# Substitutions in a nanobody against a Clostridium DUF5643 protein

The target is a DUF5643 domain-containing protein from Clostridium, or possibly one domain of it.

Target sequence: MLKIDTKEIKLNNSFTLENGEKIILEKYTSNALGQNIFCRVENYNKNESYDIALRGTDDLGNKVGFFMKRSSKDSMVLRYSNIDRNLDENAKELILTPYAVKFPEQGGKLSNDFEQVGEEFKISLE

Starting binder, a 122-residue nanobody: QVQLVESGGGSVQPGESLRLSCQASGRISSFLSVAWYRQAPGKQRELVARIFSDGETYYGDSAWGRFTISRDNTRNTVYLQMTSLNVEDTAVYYCNGYEPDGPGSGWSDSYWGRGTQVTVSS

Predicted structure:
């Protein structure tokens, strides 16, 4: 098969980082290779970099998270965190909140440094 | 607890190659992904390459076609093979890893190394 069957859902949420960059979520995709959220970036700020996560649950109560797969000055992709568990195929809704933390100047662990940067939102998976 | 340590940086001339290593003190196979980022003076830190736990890789625009990321689970190491280096590749290169949910945090953790300097000059 030259193409993978991909479910696409248009998104309309955004949040703004402390450095002024605006992250606009444009679509969610799901296929055999996994789930991704594609974002556009406005007001790019070359002086500060952020790590970004979306955290929450599905409508069945399962934990759901997305982490940064890639970023550039005008786009970003967040990938579903699937090492322990695939997204439940019976899930009909994702309930997510955006978090961010600045990239560290020194090395280290950032686990509890993520801070909420936007409102909770929902993605209907139908 | 878990530490990521970069090595392999140095000074080279344009057109030469370098291989960077990122060694984990814990099990590198437990990470959701391991990535190389780089930061030149006065610029935002940018993604160079990422390798996921399932072996999928991604390359940023600056690295595509010239760099190869790979993982050796037995050596607990992720490599960045850089070829055809030019002056725009001068930067500190950082290793980043996302570890899966632990019992304490409940969420994936982000870890960063201290970086290794790559300098490309004629």

The site spans target strands carrying D51, R55, K63, F67, K69 and R79, and loops carrying I83 and F103. All three binder CDRs and part of the framework meet it. Numbering is sequential along each chain and follows no antibody scheme.

All structures and binding effects are computed, not measured. Each trial modifies the baseline, the best design up to that point.

## Trial 1: W107Y

Binder W107, in CDR3, lies against target R55, G56 and K63. Once W107Y is made, the binder is predicted to grip the target more tightly than the starting design does.

The tyrosine keeps target R55 and K63, adds V64 and hydrogen-bonds to the G56 backbone. Elsewhere, binder Y98 settles against target D51, and binder G106 forms a backbone hydrogen bond with target G65. A smaller ring with a polar tip may seat the loop better. W107Y joins the baseline.

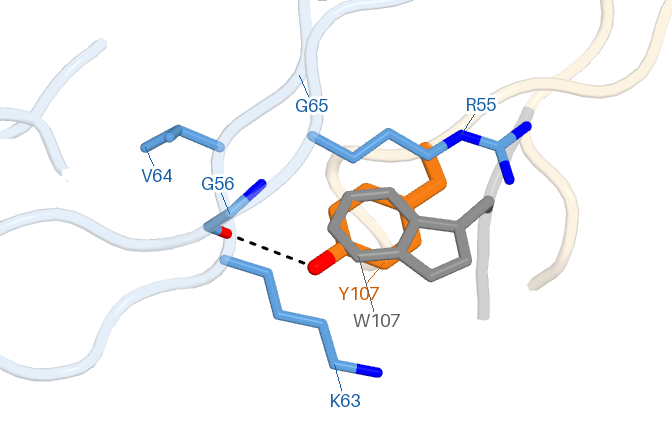
W107Y, with the old side chain in gray, the new in orange, and target R55, G56, K63, V64 and G65 in blue. Here and below, any dashes link polar atoms that lie close in one sampled model; the description keeps to bonds found in a majority of the models.

## Trial 2: S30F and F31Y

Binder S30 and F31, in CDR1, only graze target I83. Predicted binding verdict for S30F with F31Y: greatly worsened.

The variant cannot be placed reliably on the target, so contacts offer no explanation, and neither substitution can be singled out. Both are dropped.

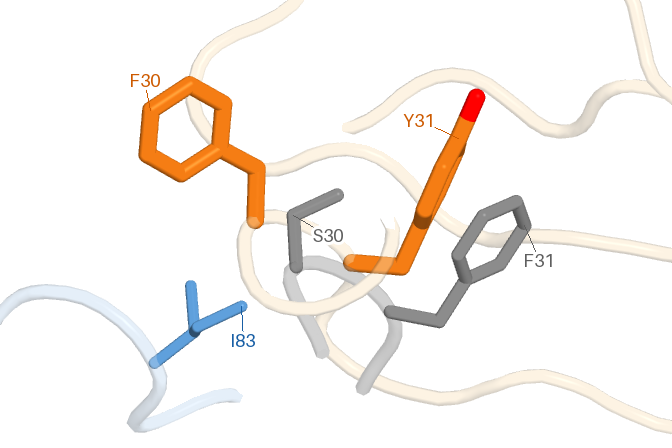
S30F and F31Y with target I83.

## Trial 3: F52Y and Y111I

Binder F52, in CDR2, rests on target F67, K69 and R79, while binder Y111, in CDR3, has no lasting contact. Set against the baseline, the variant with F52Y and Y111I is a weaker predicted binder.

Binder Y52 keeps the same partners, and I111 just brushes target G108 and K109. These contacts do not explain the loss, and the baseline stands.

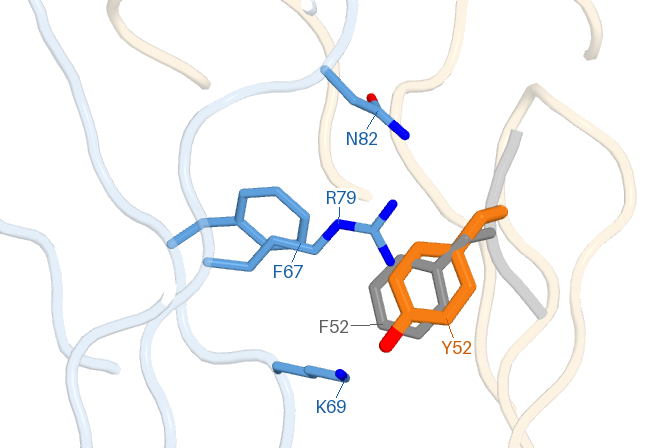
F52Y with target F67, K69, R79 and N82.

## Trial 4: G102T

Binder G102, in CDR3, skims target D84. The G102T variant is expected to bind less tightly than the baseline.

Threonine finds no stable partner. Binder S108 gains a hydrogen bond to target S81, but binder Y98 loses its packing against target D51. A branched residue in place of flexible glycine may shift the loop, and G102 stays.

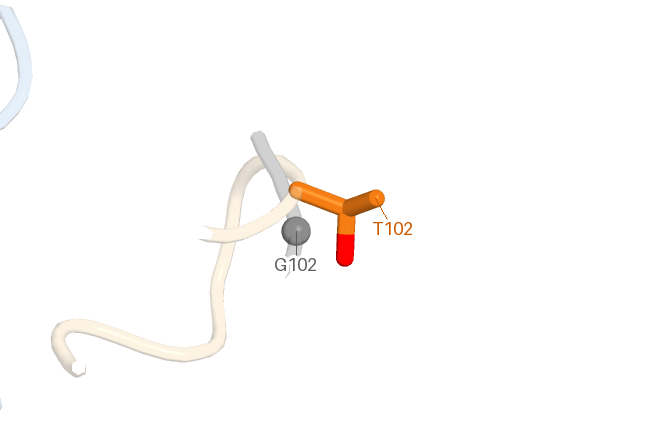
G102T, with no target residue near enough to draw.

## Trial 5: S110Y and Y111K

In CDR3, binder S110 hydrogen-bonds to target D51, and binder Y111 has no regular partner. Once S110Y and Y111K are made, the modelled grip is far looser than the baseline's.

No dependable bound arrangement emerges. Tyrosine may be too large to reproduce the serine's bond, though the lysine could also be responsible. Neither is kept.

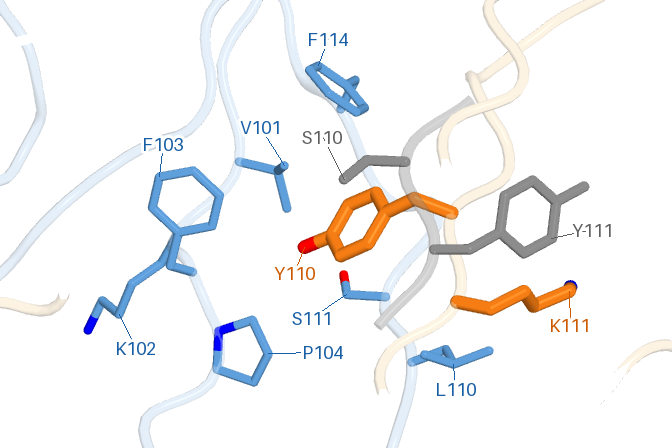
S110Y and Y111K with target residues including F103, P104, L110 and S111.

## Trial 6: Y98F

Binder Y98, in CDR3, touches target D51 and F67 and hydrogen-bonds to D51. Computed binding verdict for Y98F: much worsened.

Phenylalanine retains only target F67. Backbone hydrogen bonds from binder G106 to target G65 and from binder S108 to target R55 also disappear. Since only a hydroxyl is removed, its bond to the aspartate probably helps anchor CDR3. Y98 stays.

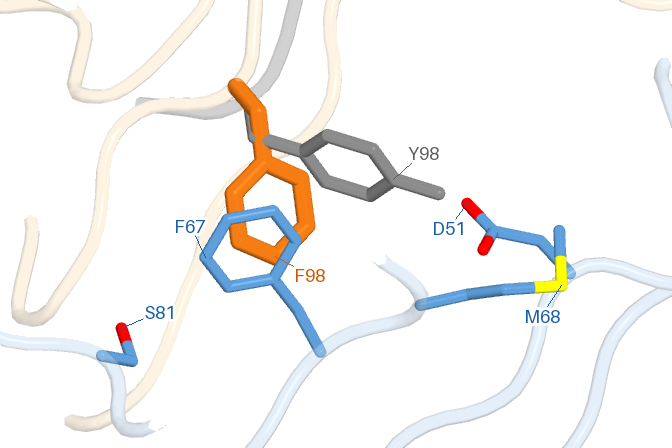
Y98F with target D51, F67, M68 and S81.

## Trial 7: Y107T

Binder Y107 contacts target R55, K63 and V64 and bonds to the G56 backbone. The Y107T variant, set against the baseline, is predicted to be a far weaker binder.

Its position on the target is uncertain. Threonine has a hydroxyl too, but is probably too short to reach that backbone or cover the long arginine and lysine side chains as a ring does. Y107 stays.

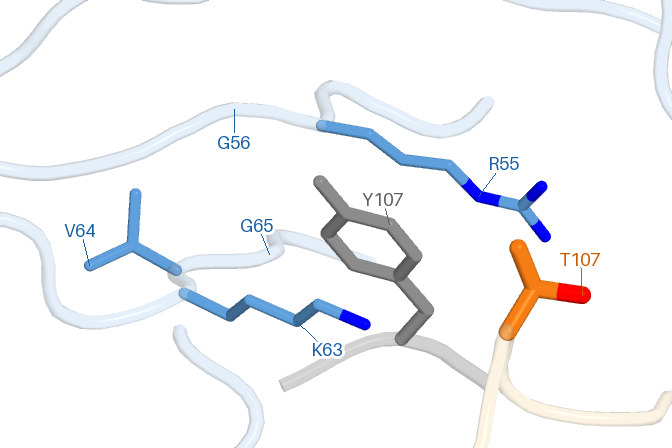
Y107T laid onto the earlier design's pose, with target R55, G56, K63, V64 and G65.

## Trial 8: G106I

Binder G106, in CDR3, bonds backbone to backbone with target G65. By prediction, the G106I variant should bind less tightly than the baseline.

Isoleucine trades that bond for contact with target K63 and V64. Binder Y107 loses target V64, and binder S110 loses its bond to target D51. The bulky, branched side chain may displace its neighbours, and it is not kept.

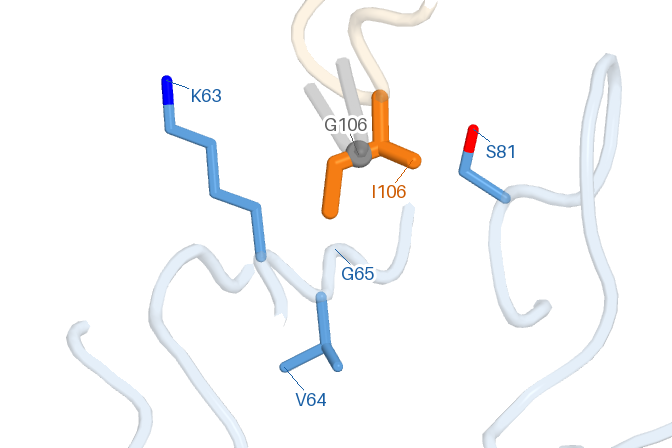
G106I with target K63, V64, G65 and S81.

## Trial 9: Y98W and G104W

Binder Y98 bonds to target D51 and leans on F67, while binder G104, also in CDR3, grazes target D84 and R85. Once Y98W and G104W are made, the binder is expected to grip far more loosely than the baseline does.

Binder W98 spreads over target D51, A53, F67 and F114 without the hydrogen bond, and binder W104 makes no lasting contact. Binder G106 also loses its bond to target G65. As with Y98F, the missing hydroxyl is a plausible cause, although G104W may contribute. Both are dropped.

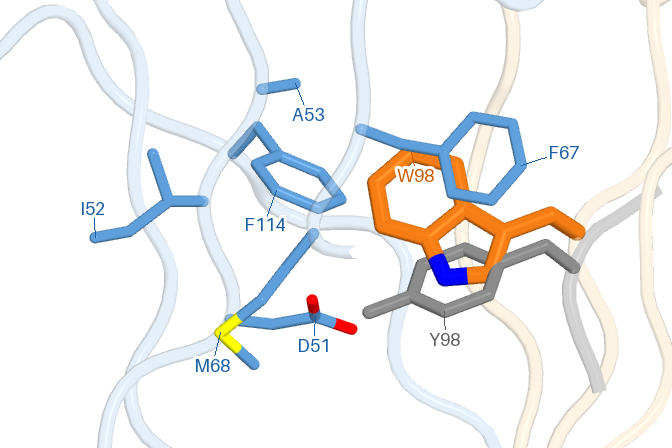
Y98W with target residues including D51, A53, F67 and F114.

## Trial 10: Y58F

Binder Y58, in CDR2, lies against target R70. Predicted binding verdict for Y58F: about steady.

Phenylalanine keeps that contact, suggesting that the ring matters more than the hydroxyl here. Binder framework residue Q44 loses target N45 and E48 at little apparent cost. The baseline retains Y58.

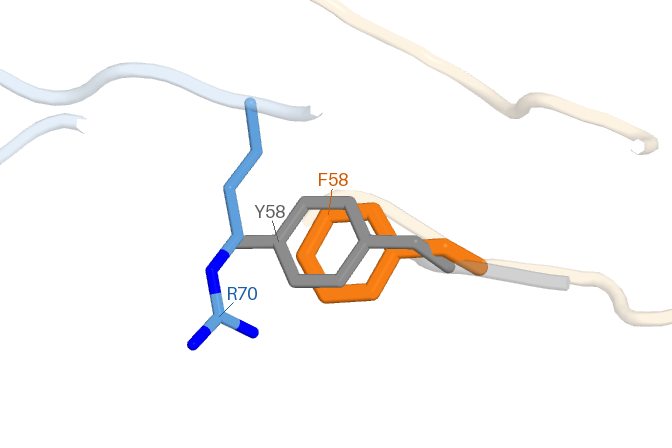
Y58F with target R70.

## Trial 11: S29T and G104T

Binder S29, in CDR1, lightly touches target I83, and binder G104 skims target D84 and R85. Set against the baseline, the variant with S29T and G104T is computed to be a weaker binder.

Binder T29 remains marginal, and T104 has no stable partner. The contacts explain little, though losing glycine could strain CDR3. Neither substitution is kept.

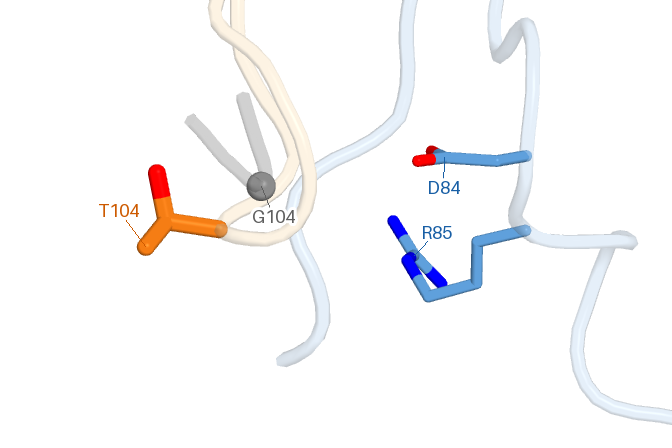
G104T with target D84 and R85.

## Trial 12: S108F

Binder S108, in CDR3, bonds to target R55 through its own backbone. The S108F variant is expected to bind more tightly than the baseline.

Phenylalanine preserves that bond and adds contact with target A53, F67 and F114. The ring likely covers a hydrophobic patch that serine leaves unused. S108F joins the baseline.

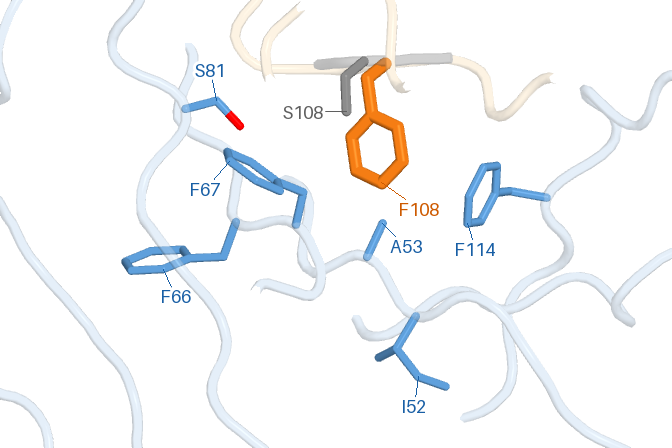
S108F with target residues including A53, F67 and F114.

## Trial 13: G106S

In this baseline, the backbone of binder G106 bonds to target S81. Once G106S is made, the predicted grip is about as tight as before.

Serine keeps that bond, touches target V64 and hydrogen-bonds to the backbones of target K63 and S81. The added bonds may only repay the cost of shedding water. The baseline is unchanged.

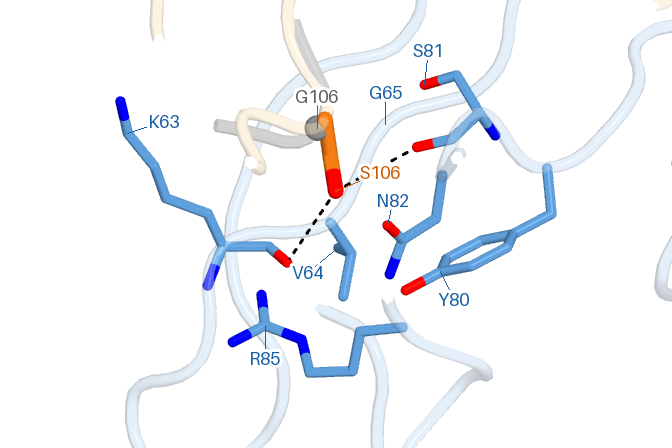
G106S with target residues including K63, V64 and S81.

## Trial 14: D54P and G106P

Binder D54, in CDR2, forms a salt bridge with target R79, and binder G106 bonds to target S81. Modelled binding verdict for D54P with G106P: improved.

Both interactions disappear. Binder P54 has no lasting contact, while P106 sits against target K63 and V64. Binder R50 gains a bond to the target M68 backbone, and binder Y58 and Y94 reach target K69 and G107, respectively. Proline may hold the loops in favorable shapes, but neither substitution is tested alone. Both join the baseline.

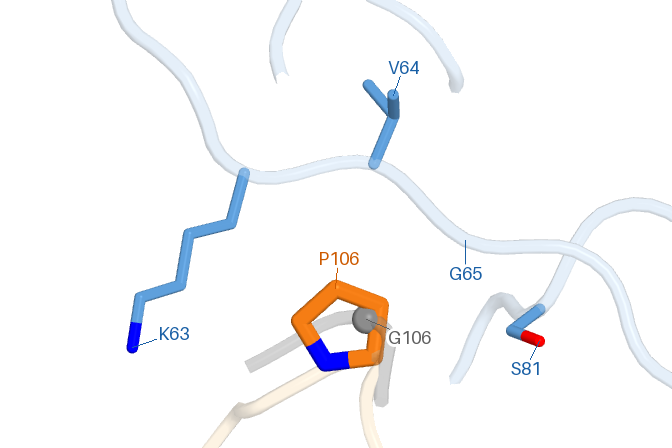
G106P with target K63, V64, G65 and S81.

## Trial 15: F108L

Binder F108 covers target A53, F67 and F114, and its backbone bonds to target R55. The F108L variant, set against the baseline, is a much weaker predicted binder.

Leucine keeps target R55 and F67 and reaches S81, but loses A53 and F114. Binder F52 and E56 also disengage from target R79. Hydrophobicity alone seems insufficient without the ring's reach and flat face. F108 stays.

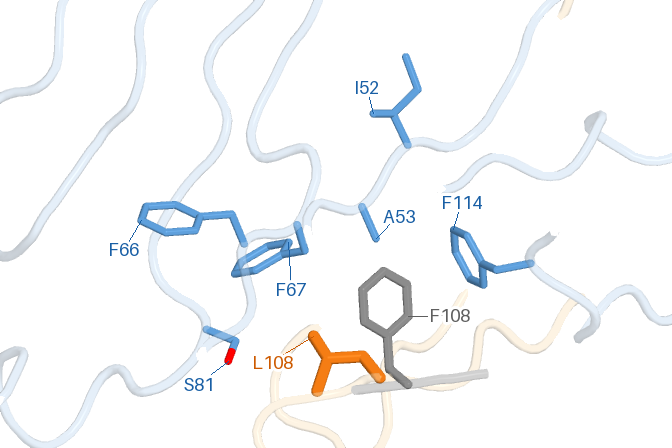
F108L with target residues including A53, F67, S81 and F114.

## The final design and what the target wants

The best design is that of trial 14, carrying D54P, G106P, W107Y and S108F. It is predicted to bind far better than the starting nanobody, and its interface is modelled with confidence.

Final sequence: QVQLVESGGGSVQPGESLRLSCQASGRISSFLSVAWYRQAPGKQRELVARIFSPGETYYGDSAWGRFTISRDNTRNTVYLQMTSLNVEDTAVYYCNGYEPDGPGSPYFDSYWGRGTQVTVSS

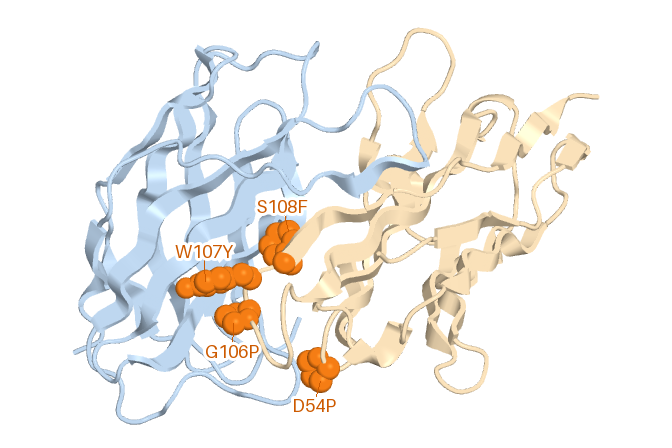
The final complex, with the target in pale blue, the binder in pale orange and side chains that differ from the start as orange spheres.

The predictions favor specific aromatic side chains in the binder's CDR3: tyrosine at 98 to hydrogen-bond with target D51, tyrosine at 107 to lie along target R55 and K63 and reach the G56 backbone, and phenylalanine at 108 to cover target A53, F67 and F114. Small, polar binder S110 also bonds to target D51 and looks worth keeping. Prolines at binder 54 and 106 are favored as a pair.

Around this core, binder R50, F52, E56 and Y58 engage the region of target K69 and R79, with phenylalanine tolerated at 58. Binder framework residues Y37, R45 and W112 surround target F103, though no trial tests them.

The predictions disfavor replacing binder Y98, removing the rings at 107 or 108, and placing threonine at 102 or isoleucine at 106. Larger residues at binder 29 to 31, 52, 104 and 110, and replacements of Y111, also fare poorly, but are tried only in pairs. Added contact alone does not ensure better predicted binding, particularly when it costs a hydrogen bond to target D51.